# Mutations in an antibody Fv designed against Kurthia alkylhydroperoxidase

The target was an alkylhydroperoxidase from Kurthia, possibly a single domain of it. Its site was a largely helical surface with a hydrophobic patch and several charged side chains.

Target sequence: MTPFQQLLSFDLTVQSLWGKMSEVLEKDNHLSADLKEEVRKTLAQENGCLYCKAKGKPNPRLYDEKMAVCTGYAEAFLKSKGQTPLAVTEVLNDYLTKEEKDELLAFICFITASQYLGALHQLQPIISK

Starting Fv: VH: QVQLVETGGGLVQPGGSLRLSCEASEISSKPRPMTWVRQAPGKGLEWVSLILSSGESYLSDSLKGRFTVSRDNSKNTMNLEMNSLRAGDTAVYYCARVVVKPGGFEYVWGQGTTVTVSS VL: AIQLTQSPSSLSASVGDRVTITCQATHDIRGNLNWYQQKPGKAPKLLIYDASRLLTGVPSRFSGSGFGTTFTFTISSLQPEDIATYFCHQLGYYSLIFGPGTKVEIK

The predicted pose of the binder on its target:
């Protein structure tokens, strides 16, 4: 059981459903798992979860244009409290299908909720030797 | 890599009209939102308009009814139609275009075109 | 609507001096604050985005900090080529919001 999973031990049904949602949203789907991992790492830089942040940094050297747009949208989300500027949203719509956009938005919201949970519990990085 | 060139500035009398154009020298794979910003002599920067890749547009409230923004995606241009010009419209007019780069979005600016409203 | 103010409106400093400019927002804008440099007769040039992140190619003597409503821009050692007006900027929902600018001159 991971340190994050233990935060949900107050209710085993909640823990299970949260874990299943995470598994489903993080896999290849309309958006690749690799792209979504870069979005997760981008969000982790600013959402306050030290455990989440320690899992890796964004790697912009490897971004194609779609990855740059999606991670850039995640940064705009972090700055705008959910009211992302129209110019930024318009660029996103030009690069993504409706299904890809819907998946990206759901992923951003779910990951943010998870990272806030880790932040509120002050979850610390795993120290490895 | 994208360069923007504004044209159409000049001297005009109060009540007159001008059409400004902004042309991008290189086209990305998709159109991008573009904006007009102006700067009166010795003053700060003032937002004028936004036009989306779809053609949907937004103008500063003080300029509605006098200014219109449009675009031609086949020519990668944006235009600003200015009517009923006043001395207060004297400014350098910049166009700017959203560009995508790793780490986010930013605006690339043109060099500006000068509009002078004077008798 | 969000408004940005800057202080001071102008300053004079010597080459090598540390220069500090403050920007205040009327509402919490988190880290959505950029810094532009504008030299006379030129278009604005982005230096710092997201309050503290230097654009590639910008000299390391420039820095920014802040979150929420109060932001600081610093030149650690003023150079002759840094004579310019500096603007804070926030990307609004459909507009660009600018501070009034701070003119920096060499004594």
């Amino acid at each position: 059981m991971t340190p994050f999973q233990q935060l949900l031990s107050f209710d085993l049904t909640v823990q299970s459903l949260w874990g299943k949602m995470s598994e489903v949203l993080e896999k290849d789907n309309h958006l690749s798992a690799d792209l979504k991992e870069e979005v997760r790492k981008t969000l982790a830089q600013e959402n306050g979860c030290l455990y989440c942040k320690a899992k890796g940094k964004p790697n912009p050297r490897l971004y194609d244009e779609k990855m740059a747009v999606c991670t850039g949208y995640a940064e705009a989300f972090l700055k705008s409290k959910g009211q992302t500027p129209l110019a930024v949203t318009e660029v996103l719509n030009d690069y993504l299908t409706k299904e890809e956009k819907d998946e990206l938005l759901a992923f951003i919201c779910f990951i943010t909720a998870s990272q806030y949970l880790g932040a509120l519990h002050q979850l610390q990085p795993i120290i490895s030797k | 890599q994208v360069q923007l060139v504004e044209t159409g500035g000049g001297l005009v009398q109060p009540g007159g009209s001008l059409r400004l154009s902004c042309e991008a020298s290189e086209i990305s794979s998709k159109p991008r939102p573009m904006t007009w910003v102006r700067q009166a002599p010795g003053k700060g920067l003032e937002w004028v308009s936004l036009i989306l890749s779809s053609g949907e547009s937004y103008l500063s409230d003080s300029l509605k009814g006098r200014f219109t923004v449009s675009r031609d995606n086949s020519k990668n241009t944006m235009n600003l139609e200015m009517n009923s010009l006043r001395a207060g419209d004297t400014a350098v007019y910049y166009c700017a275009r959203v560009v995508v780069k790793p780490g986010g979005f930013e605006y690339v600016w043109g060099q500006g075109t000068t509009v002078t409203v004077s008798s | 609507a969000i408004q940005l103010t800057q202080s001071p409106s102008s300053l004079s400093a010597s080459v090598g001096d540390r220069v500090t400019i403050t920007c205040q927002a009327t509402h919490d804008i988190r880290g959505n604050l950029n810094w532009y440099q504008q030299k006379p007769g030129k278009a604005p040039k982005l230096l710092i985005y997201d309050a503290s992140r230097l654009l590639t190619g910008v000299p390391s003597r420039f820095s920014g900090s802040g979150f929420g409503t109060t932001f600081t821009f610093t030149i650690s050692s003023l150079q002759p080529e840094d004579i310019a007006t500096y603007f804070c900027h926030q990307l609004g929902y459909y507009s660009l919001i600018f501070g009034p600018g701070t003119k920096v001159e060499i004594k």

Nothing was measured in the laboratory, and all structures and outcomes were computed predictions. Residues are numbered sequentially along each chain; those marked VH or VL belong to the binder, and all others to the target. Each round was built on and compared with the best design so far, called the reference.

## Round 1: leucine in place of VH Val98

In predicted binding, leucine in place of VH Val98 was an improvement over the starting design. In CDR-H3, valine had only grazed Ala87 and Val91, whereas leucine packed against Ala87 and Val88, suggesting that its extra carbon brought the hydrophobic patch within reach. VH Ser53 and VH Ser54 also gained backbone hydrogen bonds to Glu90. The mutation was kept.

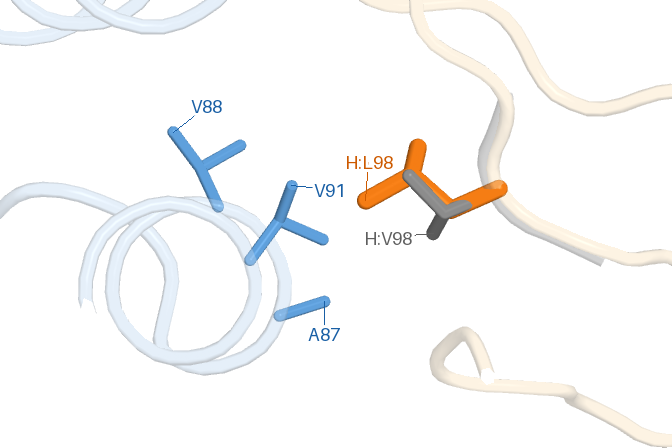
Leucine (orange) in place of VH Val98 (gray), with target Ala87, Val88 and Val91 (blue). Throughout, dashed lines are the polar contacts of just the one model drawn; the text goes by what most predictions agree on, which may be fewer bonds.

## Round 2: glutamine in place of VH Gly104, lysine in place of VL Arg30

Glutamine in place of VH Gly104, with lysine in place of VL Arg30, appeared to hurt modelled binding. The CDR-H3 glycine had brushed Gly72, and glutamine found no lasting contact. In CDR-L1, lysine stayed against Lys81 but lacked arginine's hydrogen bond to the Leu78 backbone. Both new backbone bonds to Glu90 also disappeared. Neither mutation could be blamed individually, and both were dropped.

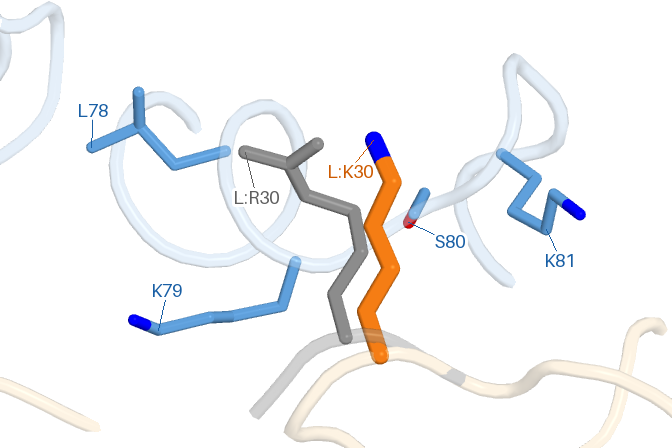
Lysine in place of VL Arg30, with target Leu78, Lys79 and Lys81.

## Round 3: lysine in place of VH Pro33

With lysine in place of VH Pro33, predicted affinity was far lower. The CDR-H1 proline had rested on Ala87 and Val91. The variant could not be placed reliably on the target, so its contacts were unknown, but a long, charged side chain plausibly suited this nonpolar spot poorly. Proline stayed.

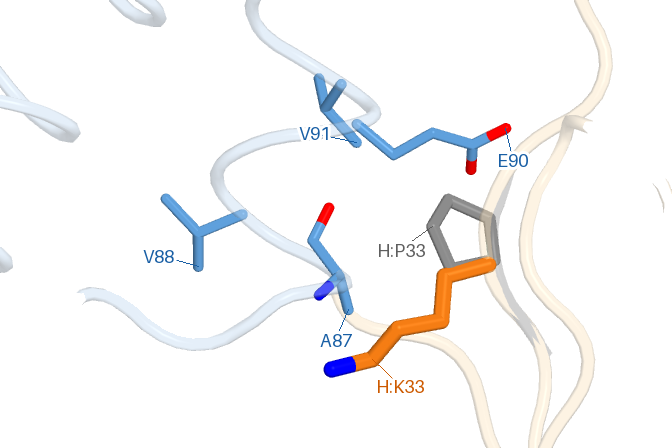
Lysine in place of VH Pro33, overlaid on the reference pose, with target Ala87, Glu90 and Val91.

## Round 4: proline in place of VH Val100

Here proline in place of VH Val100 lowered computed binding. Packing at this CDR-H3 position shifted from Ala68 and Val69 to Val69 and Tyr95. VH Phe105 lost Val69, and hydrogen bonds from VH Lys30 to Asp94 and VH Ser54 to Glu90 disappeared. Proline's constrained backbone may have reshaped the loop, and valine was retained.

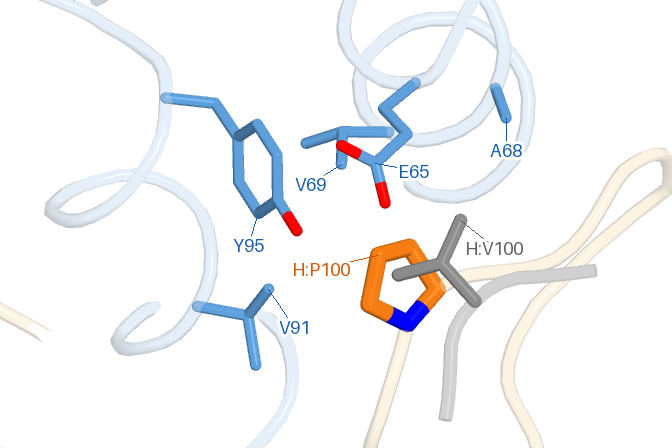
Proline in place of VH Val100, with target Ala68, Val69 and Tyr95.

## Round 5: glutamate in place of VL Leu91

The expected effect of glutamate in place of VL Leu91 was stronger binding. Both side chains lay against Pro85 from CDR-L3, and glutamate formed no salt bridge, while VH Val100 lost its packing with Ala68. These contacts did not explain the gain. The mutation entered the reference.

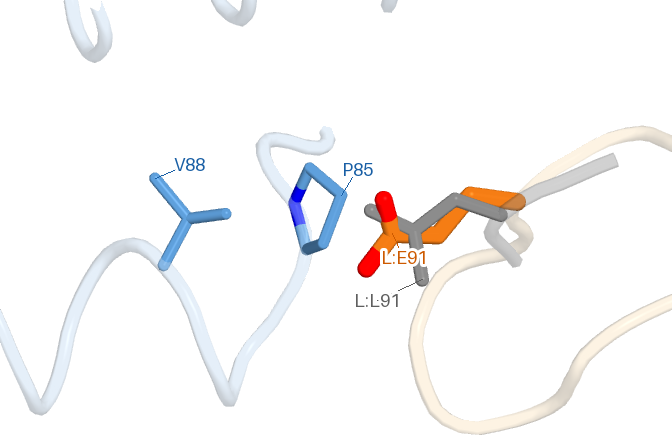
Glutamate in place of VL Leu91, with target Pro85 and Val88.

## Round 6: threonine in place of VH Ser53, tyrosine in place of VL Gly31

Threonine in place of VH Ser53, with tyrosine in place of VL Gly31, improved on the reference in predicted binding. In CDR-H2, threonine preserved serine's hydrogen bonds to Glu90 and added packing there. In CDR-L1, where glycine had no stable contact, tyrosine lay against Glu46, Glu75, Leu78 and Lys79 and hydrogen-bonded to Glu75.

VH Lys30 and VH Arg32 gained salt bridges to Asp94, and Glu46 exchanged a salt bridge with VL Arg53 for a backbone hydrogen bond from VL Arg30. Added buried surface may have helped, although the two contributions could not be separated. Both mutations were carried forward.

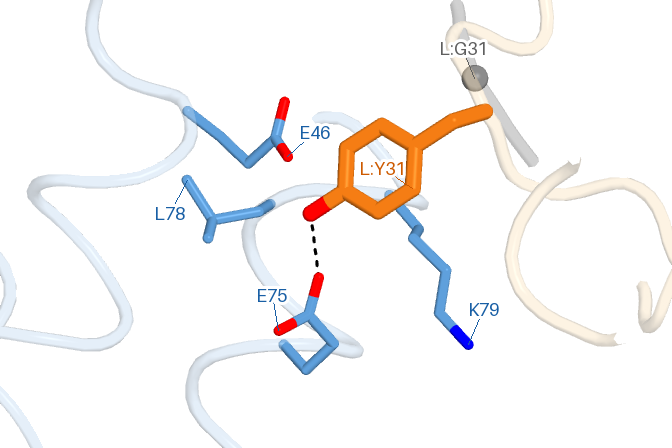
Tyrosine in place of VL Gly31, with target Glu46, Glu75, Leu78 and Lys79.

## Round 7: arginine in place of VH Leu52, glutamate in place of VL Asp28

Arginine in place of VH Leu52, with glutamate in place of VL Asp28, seemed to impair modelled binding. In CDR-H2, arginine kept leucine's packing against Glu90 and added a salt bridge. In CDR-L1, the longer glutamate lost aspartate's bridge to Lys81. The VH Lys30 bridge to Asp94 and the VH Ser54 bond to Glu90 also broke. The new charge pair apparently did not offset these losses, and neither mutation was kept.

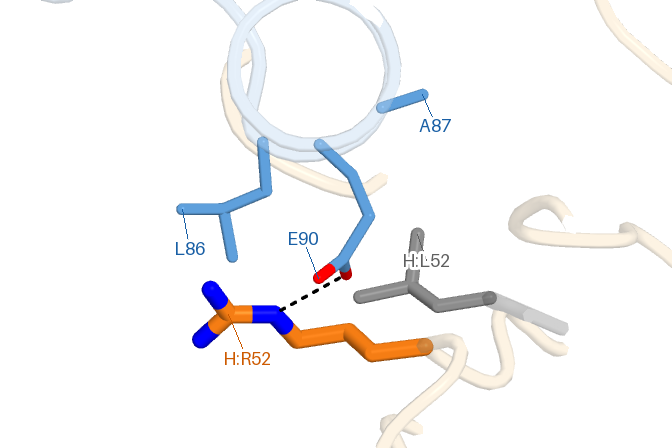
Arginine in place of VH Leu52, with target Leu86, Ala87 and Glu90.

## Round 8: asparagine in place of VH Phe105

With asparagine in place of VH Phe105, computed affinity was lower. The CDR-H3 ring had covered Val69, Gly72, Val88 and Val91, whereas asparagine only skimmed Gly72, Ala76 and Val88. VH Val100 picked up Gly72 and Val88, but VH Lys30 and VL Asp28 lost their salt bridges. A small polar amide was probably a poor match for this patch, and phenylalanine stayed.

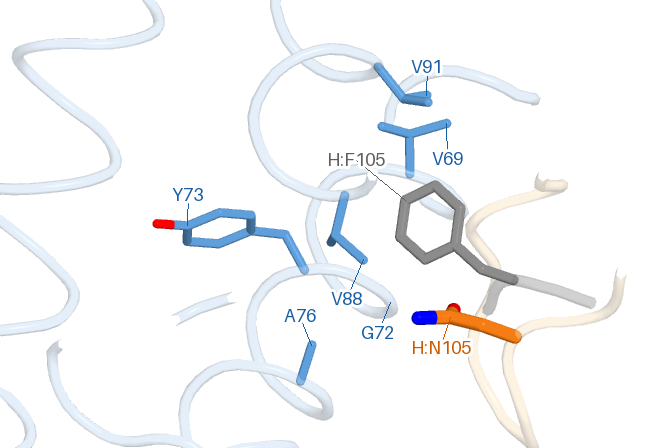
Asparagine in place of VH Phe105, with target Val69, Gly72, Val88 and Val91.

## Round 9: leucine in place of VH Gly103

Here leucine in place of VH Gly103 kept predicted binding about steady. Glycine had made no persistent contact from CDR-H3. Leucine reached Pro60, but neighbouring VH Pro102 let go of it, so one contact apparently replaced another. The reference was unchanged.

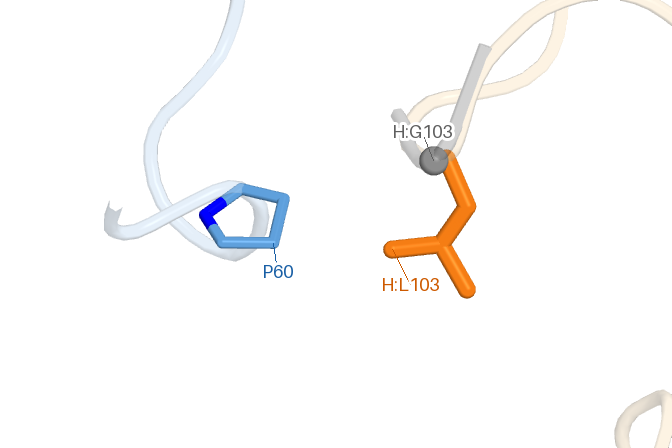
Leucine in place of VH Gly103, with target Pro60.

## Round 10: asparagine in place of VL Tyr94

Asparagine in place of VL Tyr94 was expected to make binding neither appreciably stronger nor weaker. The CDR-L3 tyrosine had packed against Leu86, which asparagine scarcely reached. VL Tyr93 lost Thr84, while VH Leu52 gained Leu86 and Ala87, perhaps in compensation. The mutation was not adopted.

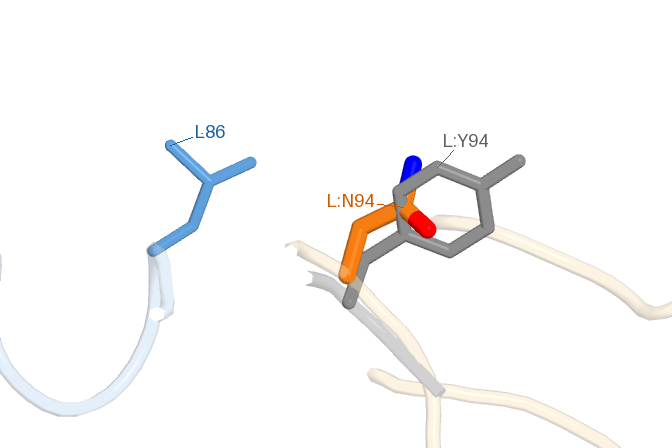
Asparagine in place of VL Tyr94, with target Leu86.

## Round 11: tyrosine in place of VH Leu52

In predicted binding, tyrosine in place of VH Leu52 was a large step backward. Tyrosine kept leucine's contact with Glu90 and added Leu86, while VH Lys30 lost its bridge to Asp94. The contacts did not account for so large a drop, although this and the arginine variant were both consistent with limited room here. Leucine was retained.

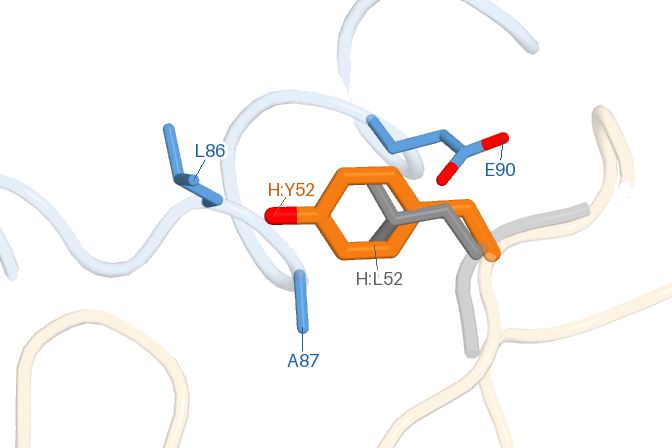
Tyrosine in place of VH Leu52, with target Leu86, Ala87 and Glu90.

## Round 12: serine in place of VL Arg30

Serine in place of VL Arg30 appeared neutral for modelled binding. Arginine had hydrogen-bonded to the Glu46 and Leu78 backbones and leaned on Lys81, whereas serine made only glancing contact with Lys79 and Lys81. Arginine's bonds thus seemed to add little, perhaps because water could replace them. The reference stood.

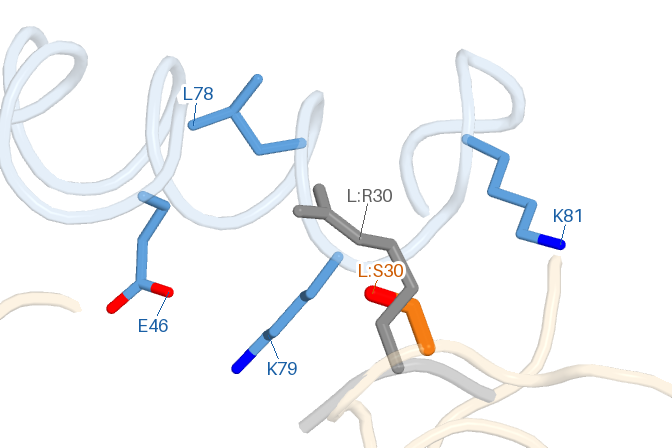
Serine in place of VL Arg30, with target Glu46, Leu78, Lys79 and Lys81.

## Round 13: histidine in place of VH Phe105

With histidine in place of VH Phe105, predicted affinity fell. Histidine held Val88 but gave up Val69, Gly72 and Val91. VL Tyr31 also lost Glu75, and VH Lys30 its bridge to Asp94. Together with the asparagine result, this suggested that the patch needed hydrophobic bulk that a smaller, polar ring could not supply. The mutation was discarded.

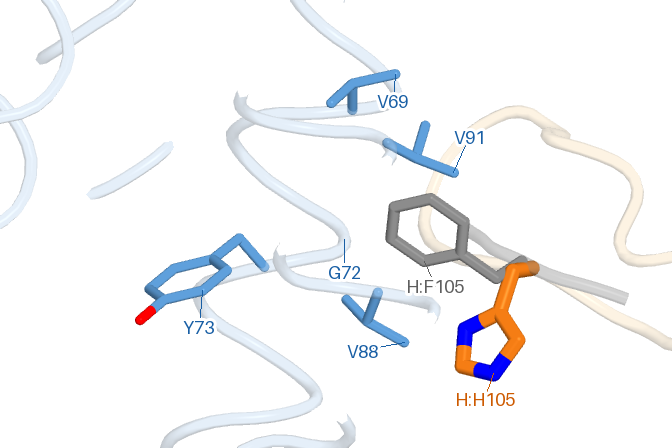
Histidine in place of VH Phe105, with target Val69, Gly72, Val88 and Val91.

## Round 14: isoleucine in place of VL Gly92

Here isoleucine in place of VL Gly92 reduced computed binding. Both residues made only marginal contact with Pro85, and adjacent VL Tyr93 lost its packing against Thr84. A branched side chain may have disturbed a CDR-L3 conformation that glycine allowed. Glycine stayed.

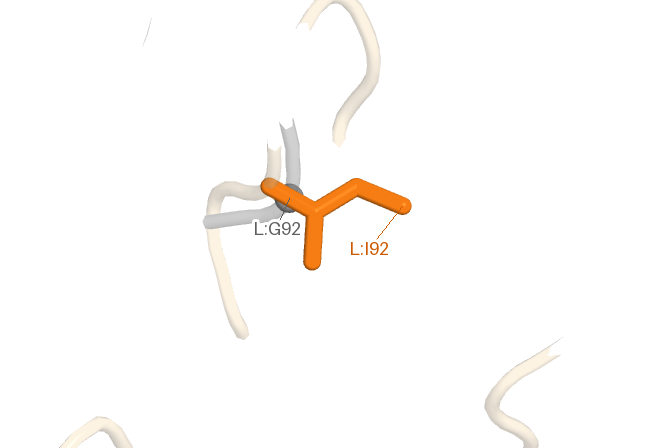
Isoleucine in place of VL Gly92, with no target residue near enough to draw.

## Round 15: phenylalanine in place of VL Tyr31

Phenylalanine in place of VL Tyr31 was expected to leave binding about as strong as before. The ring still met Glu46, Leu78 and Lys79, but tyrosine's packing and hydrogen bond with Glu75 were gone, implying that the hydroxyl was dispensable. Tyrosine was retained.

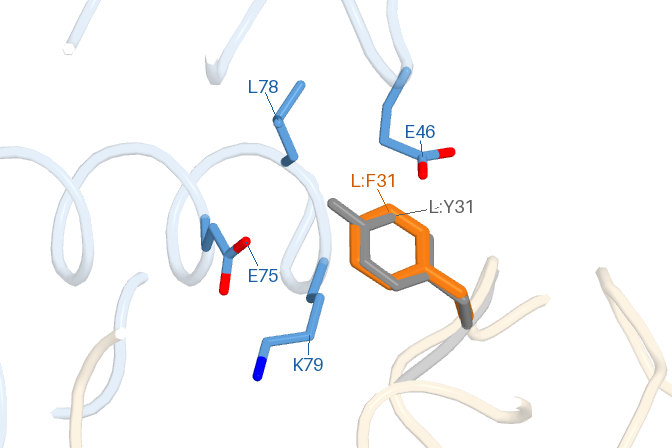
Phenylalanine in place of VL Tyr31, with target Glu46, Glu75, Leu78 and Lys79.

## The resulting design

The best design came from round 6 and carried VH Thr53, VH Leu98, VL Tyr31 and VL Glu91. Its predicted binding was far better than that of the starting Fv, and its interface was modelled with confidence.

Final Fv: VH: QVQLVETGGGLVQPGGSLRLSCEASEISSKPRPMTWVRQAPGKGLEWVSLILTSGESYLSDSLKGRFTVSRDNSKNTMNLEMNSLRAGDTAVYYCARLVVKPGGFEYVWGQGTTVTVSS VL: AIQLTQSPSSLSASVGDRVTITCQATHDIRYNLNWYQQKPGKAPKLLIYDASRLLTGVPSRFSGSGFGTTFTFTISSLQPEDIATYFCHQEGYYSLIFGPGTKVEIK

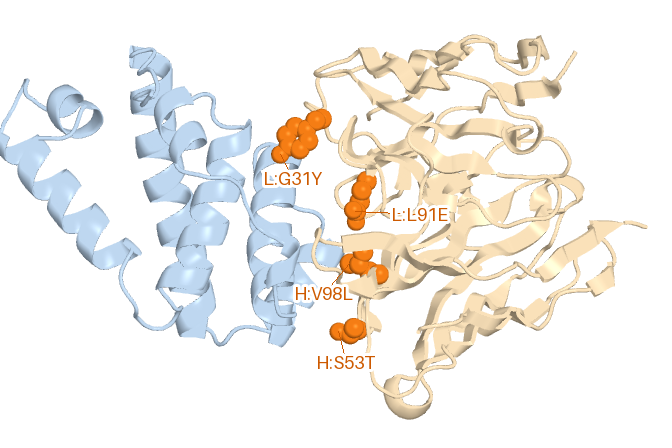
The final complex, with the target pale blue, the binder pale orange and the mutated side chains as orange spheres.

## What the target wants from a binder

The predictions favored nonpolar cover over Val69, Gly72, Ala87, Val88 and Val91, supplied by a large hydrophobic ring at VH 105, leucine at VH 98, valine at VH 100 and proline at VH 33. They also favored threonine at VH 53 against Glu90, tested only together with an aromatic ring at VL 31 against Leu78 and Lys79. Glutamate was preferred at VL 91 for unclear reasons.

Complementary charges completed the modelled interface, with VH Lys30 and VH Arg32 at Asp94, VL Asp28 at Lys81 and VL Asp50 at Lys79, although none was mutated alone. VH 103, VL 30 and VL 94 each tolerated a substitution.

The predictions disfavored smaller polar residues at VH 105, proline at VH 100, isoleucine at VL 92 and, most strongly, lysine at VH 33 and tyrosine at VH 52. An added contact or salt bridge was not by itself a sign of a better design.